Nanobody design against a GYD family protein from Halodesulfurarchaeum

Target sequence: MPTYIRLTNLTADGFAEIEQSASRTEQMKAMAEEMGGEIKDVFLTMGDFDFVTIAEFPNDQMYTQFALRFAEKGVADTETLKAIDEPEYLDLVQNL

Starting nanobody, numbered sequentially like the target: QVQLVESGGGLVQAGGSLRLSCAASGFTISTYNAHWYRQAPGKEREWVAAIFKVGDETHYADSVKGRFTISRDNAKNTVYLQMNSLKPEDTAVYYCNVVRLDDDGRYEKYWGQGTQVTVSA

Structure prediction before any mutation:
């Protein structure tokens, strides 16, 4: 399944209810599974982003529905990177 | 008490058809998003198809589009996967999965035990 890297900053509303962040993470995992996806890893990070999430989804459409539903909660702003894994990356370079 | 049971697997020649059933007992399947997954020996689990509780919206993996059809019969509390034009690469154990996240944040999921599908050349 395709891999998506989510780069996330909490909004003011997200920080105001920071004690709920573990519950929101469990809800994110459930929302992913509703779309046939899986949250593989969640990291609390230092730097330009508050969280980094590694996720797998069947395709871009299922990921997009998940991402839009999660964004409606208004607790986070997310940038998404669709990732190409190392074997596929090396194969692409080899066929140049 | 709560069960999800797949059936309809078997051995079939390439180009043939099978219909898989996923029957629920102890809960109402129509209130869940339902998925079919498959896993071939030595490979990672692969998502195949979904039917959503809202609007019976369906989605398919590219590898099965046009060949497989997911459906639901609410009176029988059952989800189906109609598999046509089967290929040897469709050989796998097929799993039914249902998932629901309620408005209050309650999360429920169930998996069946799997049914073997074998497609011979």
């Amino acid at each position: 399944m395709p891999t998506y890297i989510r780069l996330t900053n909490l909004t003011a509303d997200g920080f105001a209810e920071i004690e709920q962040s573990a519950s929101r993470t469990e809800q994110m995992k459930a929302m992913a599974e509703e779309m046939g996806g899986e949250i593989k890893d969640v990291f609390l990070t230092m730097g330009d982003f508050d969280f980094v999430t590694i996720a797998e989804f069947p395709n871009d459409q299922m990921y997009t529905q998940f991402a839009l539903r999660f964004a409606e909660k208004g607790v986070a702003d997310t940038e998404t990177l669709k990732a190409i894994d190392e074997p596929e990356y090396l194969d692409l370079v080899q066929n140049l | 008490q709560v069960q999800l049971v797949e059936s309809g697997g078997g051995l079939v020649q390439a180009g043939g058809s099978l219909r898989l059933s996923c029957a629920a007992s102890g809960f109402t399947i129509s209130t869940y998003n339902a998925h079919w997954y498959r896993q071939a020996p030595g490979k990672e689990r692969e998502w195949v198809a979904a039917i959503f509780k809202v609007g019976d919206e369906t989605h398919y993996a590219d590898s099965v589009k046009g060949r497989f059809t997911i459906s639901r019969d609410n009176a029988k509390n059952t989800v189906y996967l109609q598999m046509n034009s089967l290929k040897p690469e469709d050989t796998a154990v097929y799993y039914c999965n249902v998932v629901r996240l309620d408005d209050d944040g309650r999360y429920e999921k169930y998996w069946g035990q799997g049914t073997q599908v074998t497609v011979s050349a």

All structures and changes in binding described here are computational predictions, and none has been checked by measurement.

1. The first design mutates the binder's CDR2, F to L at position 52. F52 rests against the target's M35 and M62. If tested, this design should come out ahead of the starting one. L52 keeps only M35, and binder W47 also loses M62, but binder E57 gains a hydrogen bond to target Q65. The smaller side chain may let the loop settle differently. L52 is carried forward.

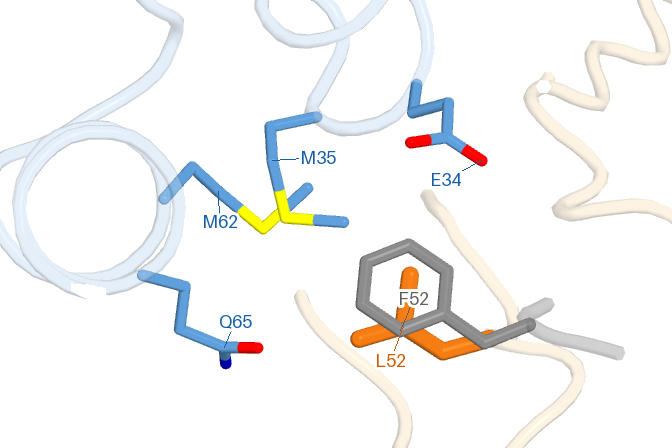
F to L at position 52 near target E34, M35, M62 and Q65, with the old side chain gray, the new one orange and target residues blue. Dashes in these pictures mark polar contacts in a single prediction; only those that persist from model to model count as bonds in the text.

2. Next is K to M at position 109, in CDR3. K109 lies against target E33 and forms a salt bridge with it. The variant is predicted to bind far more weakly than the best design so far. No reliable complex emerges. Methionine has similar reach but no charge, so the salt bridge is probably essential. K109 stays.

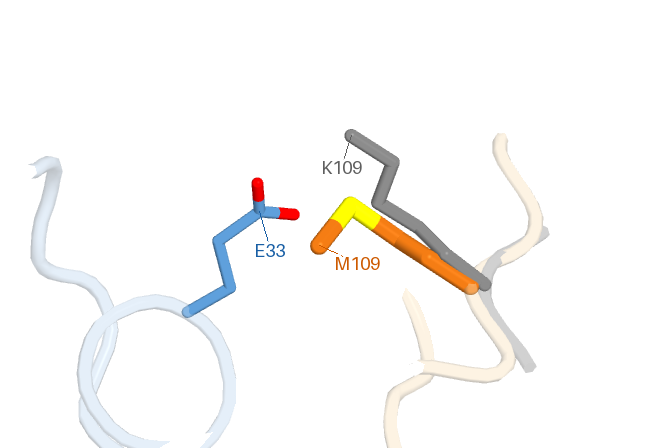
K to M at position 109, overlaid on the earlier pose near target E33.

3. Three CDR3 mutations come together: R to N at position 100, L to I at 101 and Y to R at 107. R100 grazes target E34, L101 touches A30 and E34, and Y107 touches A30 and hydrogen-bonds to E33. The changes render the binder neither more nor less potent in the prediction. N100 remains marginal, I101 adds target M31, and R107 forms a salt bridge with E33. The additions bring no evident benefit, and none is kept.

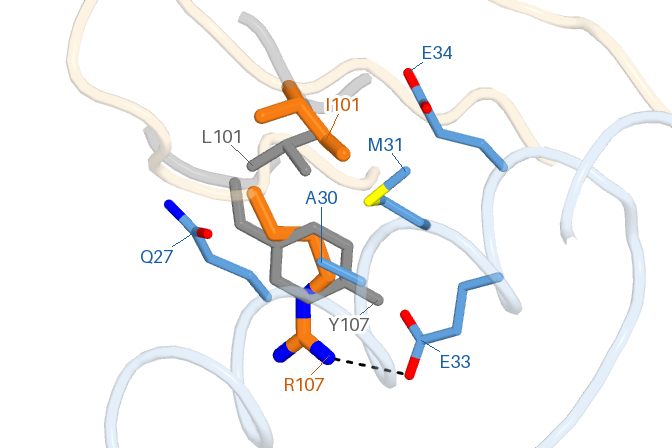
L to I at position 101 and Y to R at 107, near target A30, M31, E33 and E34.

4. This design combines L to S at position 101 with Y to F at 107. Both old residues touch target A30; L101 also bonds to E34 through its backbone, and Y107 to E33 through its hydroxyl. The pair is expected to strengthen the complex. S101 preserves leucine's contacts, while F107 stays against A30 and E33 without the hydrogen bond. Framework Y37 loses its bond to target G36. The contacts do not explain the gain. Both mutations are carried forward.

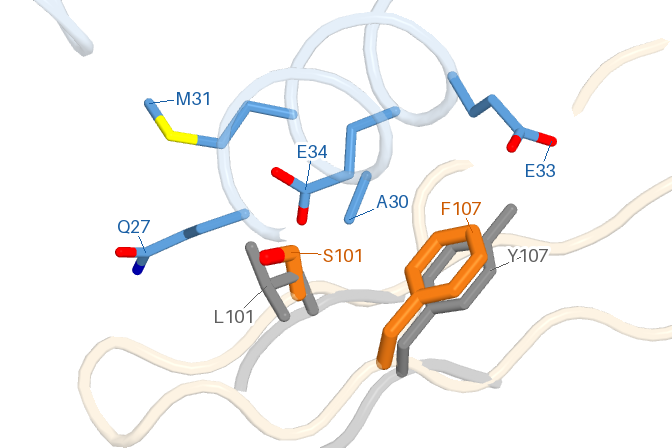
L to S at position 101 and Y to F at 107, near target A30, E33 and E34.

5. Now comes S to G at position 101, where serine touches target A30 and E34. If tested, it should come out level with the best design so far. Glycine loses the packing but keeps the backbone hydrogen bond to E34, and binder W47 regains target M62. The backbone may matter more here than the side chain. S101 stays.

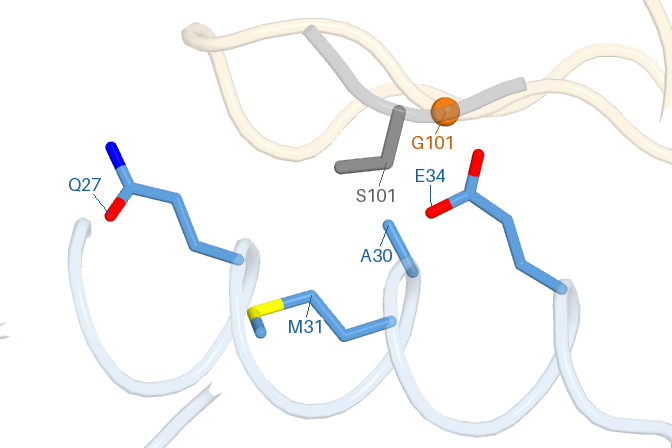
S to G at position 101, near target A30 and E34.

6. The mutations are N to K at position 33, L to M at 52 and F to L at 107. N33, in CDR1, hydrogen-bonds to the backbone of target E34; L52 touches M35, and F107 touches A30 and E33. This variant is predicted to show much weaker binding. K33 forms a salt bridge with E34 but approaches the target's positive R69, while binder K53 and S101 lose their bonds to E34. M52 makes only glancing contact, and L107 keeps its partners. Lysine may disrupt the network around E34, though it is not tested alone. All three are dropped.

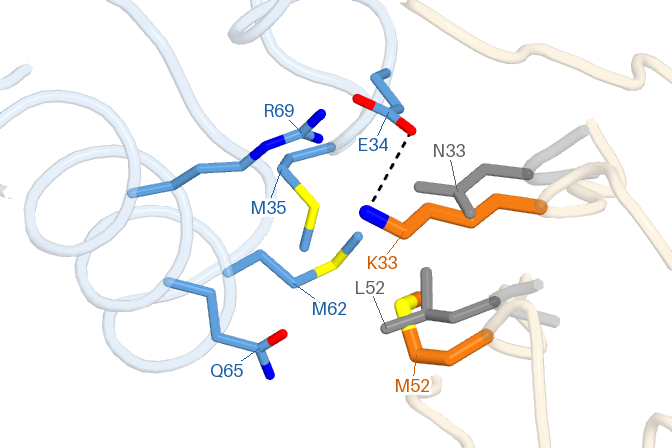
N to K at position 33 and L to M at 52, near target E34, M35, M62 and R69.

7. This design has V to D at position 54 and H to S at 59, both in CDR2, plus D to T at 103. V54 has no steady partner, H59 touches target M62, and D103 skims Q27 and K73. Together they render the binder more potent in the model. D54 pairs with target R69, S59 hydrogen-bonds to target N59 and Q61, and T103's backbone bonds to Q27. Binder W47 and A50 gain M62, and L52 gains Q65. The smaller serine plausibly lets CDR2 sit closer, although the credit cannot be divided. All three are carried forward.

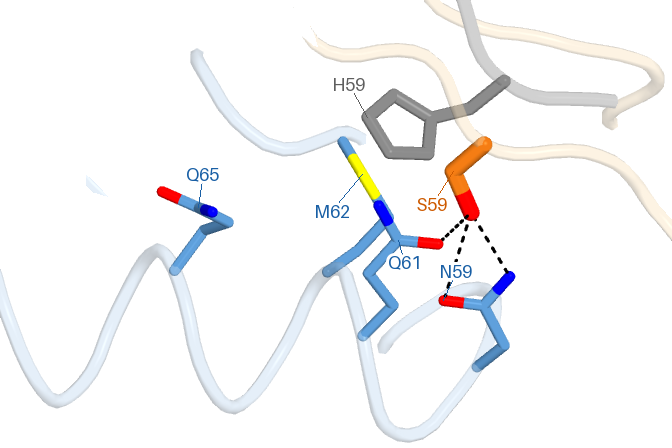
H to S at position 59, near target N59, Q61, M62 and Q65.

8. Next are N to F at position 33, T to S at 58 and S to V at 101. N33 bonds to target E34, as does S101, now through both backbone and side chain; T58's backbone bonds to Q61. The set is expected to weaken the complex greatly. The model finds no convincing way to dock it. Replacing two polar partners of E34 with hydrophobic groups is a likely cause. None is kept.

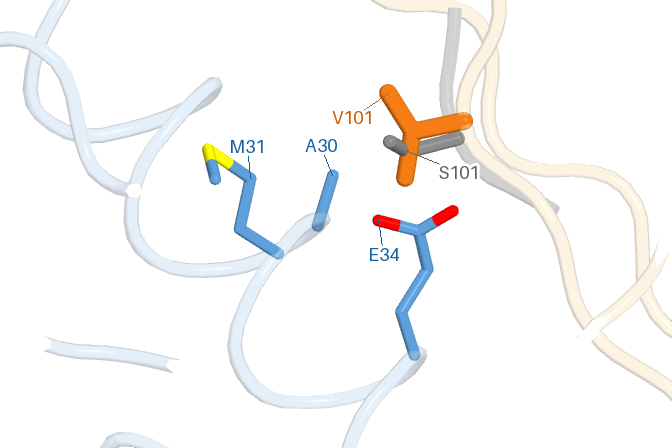
S to V at position 101, overlaid on the earlier pose near target A30, M31 and E34.

9. Here the mutations are E to Y at position 57, S to D at 59 and S to D at 101. E57 hydrogen-bonds to target Q65, S59 to N59 and Q61, and S101 to E34. If tested, this design should fall far behind the best so far. Y57 trades its bond for contact with M62, D59 retains only target N59, and D101 puts negative charge beside E34. Binder W47 and A50 lose M62. Repulsion and a loosened CDR2 probably both contribute. All are discarded.

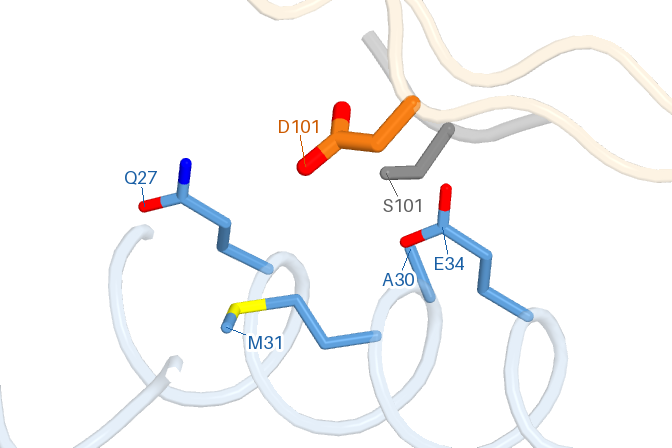
S to D at position 101, near target A30 and E34.

10. This design pairs H to N at position 35, in CDR1, with G to Q at 105. H35 bonds to the backbone of target E34 and rests on M35; G105 brushes E26, Q27 and A30. Binding is predicted to be much weaker. No dependable binding geometry emerges. Asparagine may be too short to replace histidine, or glutamine may crowd the target helix. Neither is kept.

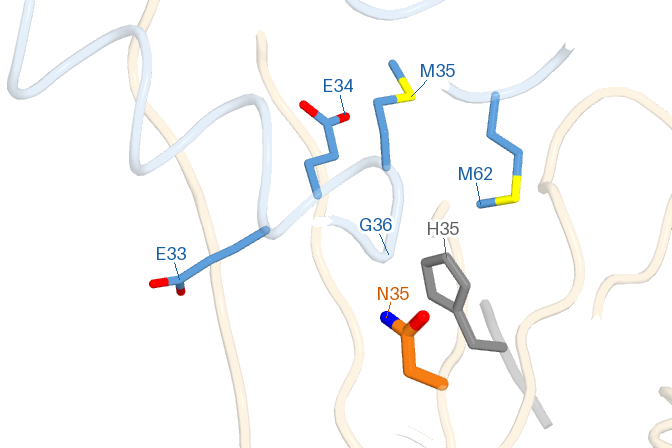
H to N at position 35, near target E34, M35 and G36.

11. Next come N to H at position 33, L to S at 52 and S to N at 101. N33 and S101 bond to target E34, while L52 touches M35 and Q65. These mutations render the binder far less potent in the prediction. Its placement on the target becomes uncertain. Larger groups around E34 may fit poorly, and serine probably cannot cover M35. The set is dropped.

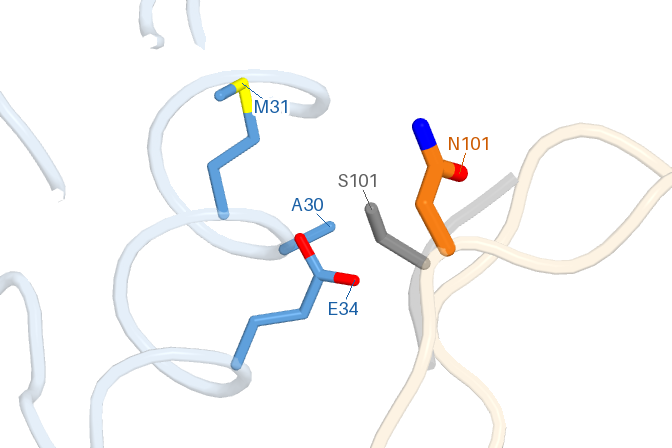
S to N at position 101, overlaid on the earlier pose near target A30, M31 and E34.

12. The mutations are S to T at position 59, G to K at 105 and R to H at 106. S59 bonds to target N59 and Q61; the other two, in CDR3, just reach the helix around A30. The combination is expected to weaken the complex. T59 keeps serine's contacts, K105 grazes target S23, and H106 has no steady partner. However, binder W47 and A50 lose M62, and L52 loses Q65. Threonine's extra methyl may push CDR2 outward. None is kept.

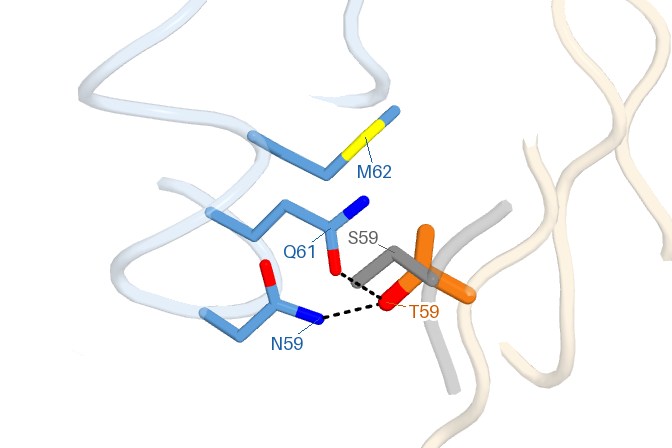
S to T at position 59, near target N59, Q61 and M62.

13. Now consider D to F at position 104, a CDR3 residue without a lasting target contact. If tested, it should come out level with the best design so far. Phenylalanine finds no partner either, which probably explains why so large a chemical change matters so little. D104 stays.

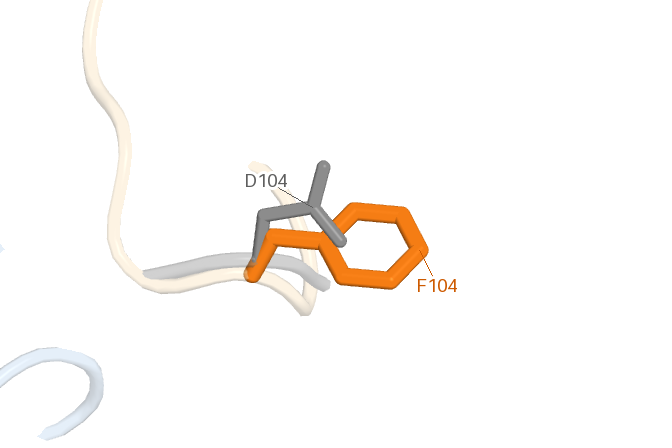
D to F at position 104, with no target residue close enough to draw.

14. This design has K to R at position 53 and S to H at 59, both in CDR2. K53 forms a salt bridge with target E34, and S59 bonds to N59 and Q61. The variant is predicted to show weaker binding. R53 preserves the bridge, but H59 touches only M62, and binder A50, L52 and T58 each lose a contact. The bulky histidine is the likelier cause. Both are dropped.

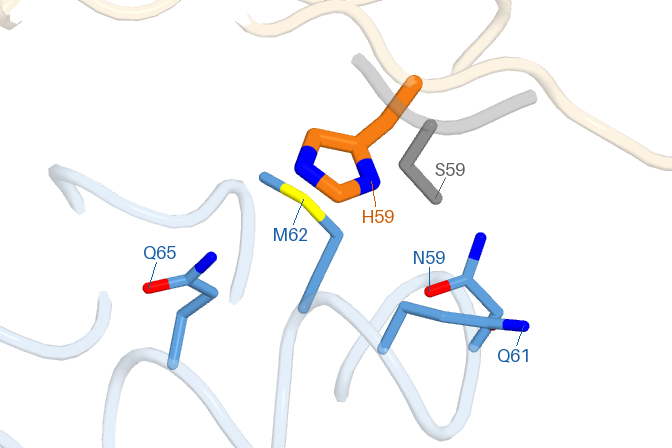
S to H at position 59, near target N59, Q61, M62 and Q65.

15. Next are D to Y at position 54 and R to T at 106. D54 pairs with target R69, and R106 skims A30. The mutations leave the binder's predicted potency about the same. Neither new residue holds a steady contact, and S101 loses its side-chain bond to target E34, while binder N33 gains packing there. The bridge to R69 thus seems dispensable. Neither mutation is kept.

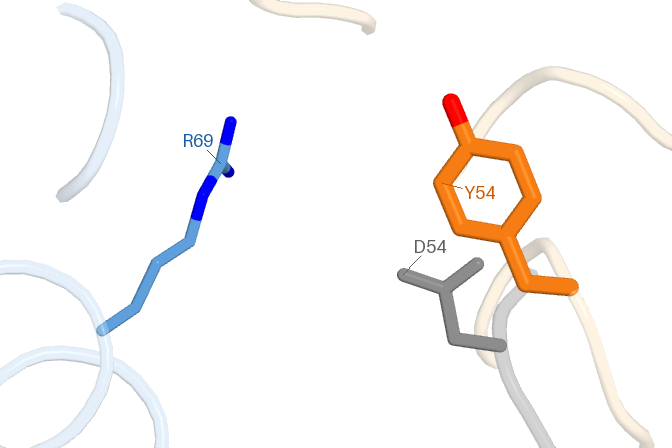
D to Y at position 54, near target R69.

16. This design combines H to L at position 35, D to Y at 54 and S to R at 101. H35 and S101 bond to target E34, and D54 pairs with R69. The set is expected to weaken the complex severely. No trustworthy complex is modelled. Since Y54 is tolerated in design 15, suspicion falls on leucine, whose side chain cannot hydrogen-bond, and on arginine's bulk. All are discarded.

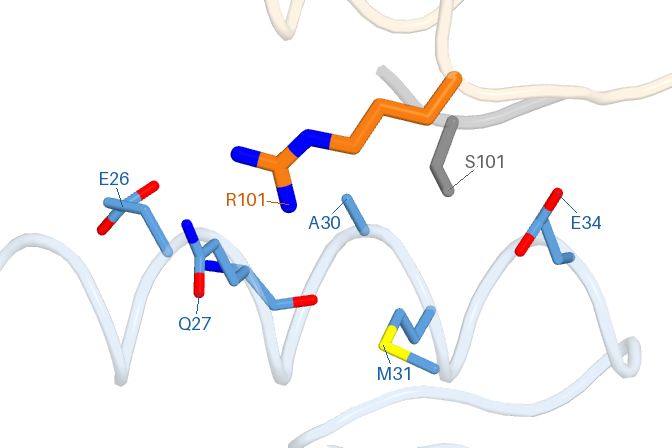
S to R at position 101, overlaid on the earlier pose near target Q27, A30, M31 and E34.

17. The mutations are S to H at position 59, T to D at 103 and F to Y at 107. S59 bonds to target N59 and Q61, T103's backbone bonds to Q27, and F107 touches A30 and E33. If tested, this design should come out behind the best so far. D103 and Y107 keep those contacts, but H59 again touches only M62, and binder T58 and Y60 lose their backbone bonds. As in design 14, histidine probably holds CDR2 away. None is kept.

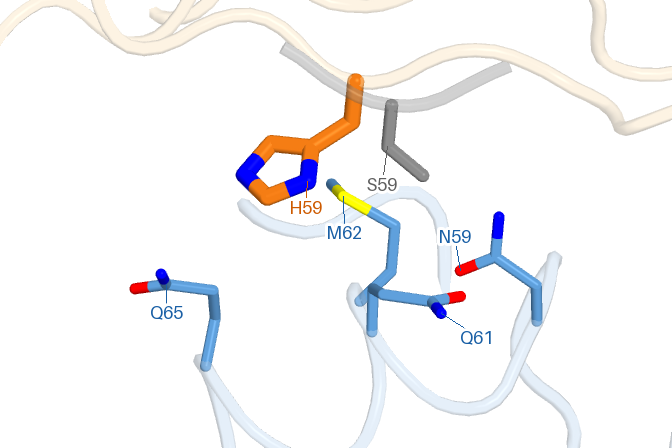
S to H at position 59, alongside target N59, Q61, M62 and Q65.

Design 7 is the best overall, with a confidently modelled interface and predicted binding far stronger than at the start. It carries L52, D54, S59, S101, T103 and F107.

Final sequence: QVQLVESGGGLVQAGGSLRLSCAASGFTISTYNAHWYRQAPGKEREWVAAILKDGDETSYADSVKGRFTISRDNAKNTVYLQMNSLKPEDTAVYYCNVVRSDTDGRFEKYWGQGTQVTVSA

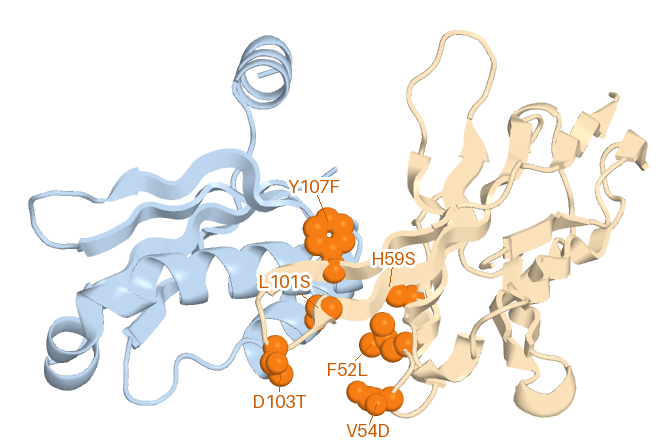
The final complex, with the target pale blue, the binder pale orange and side chains that differ from the start as orange spheres.

The predictions favor a binder that surrounds the target's acidic E33 and E34 with suitable partners. The clearest requirement is positive charge at binder position 109, facing E33. Around E34, they favor asparagine at 33, histidine at 35, lysine at 53 and a small residue at 101, although most of this evidence comes from combined mutations. Phenylalanine at 107 covers target A30 and E33.

On the neighboring patch, the predictions favor leucine at binder position 52 against target M35, and serine at 59, which bonds to target N59 and Q61 and appears to let W47 and A50 reach M62. Positions 54 and 104 seem more tolerant. The changes to avoid are removing the charge at 109, replacing N33 or H35, placing an acid beside E34, and enlarging residue 59.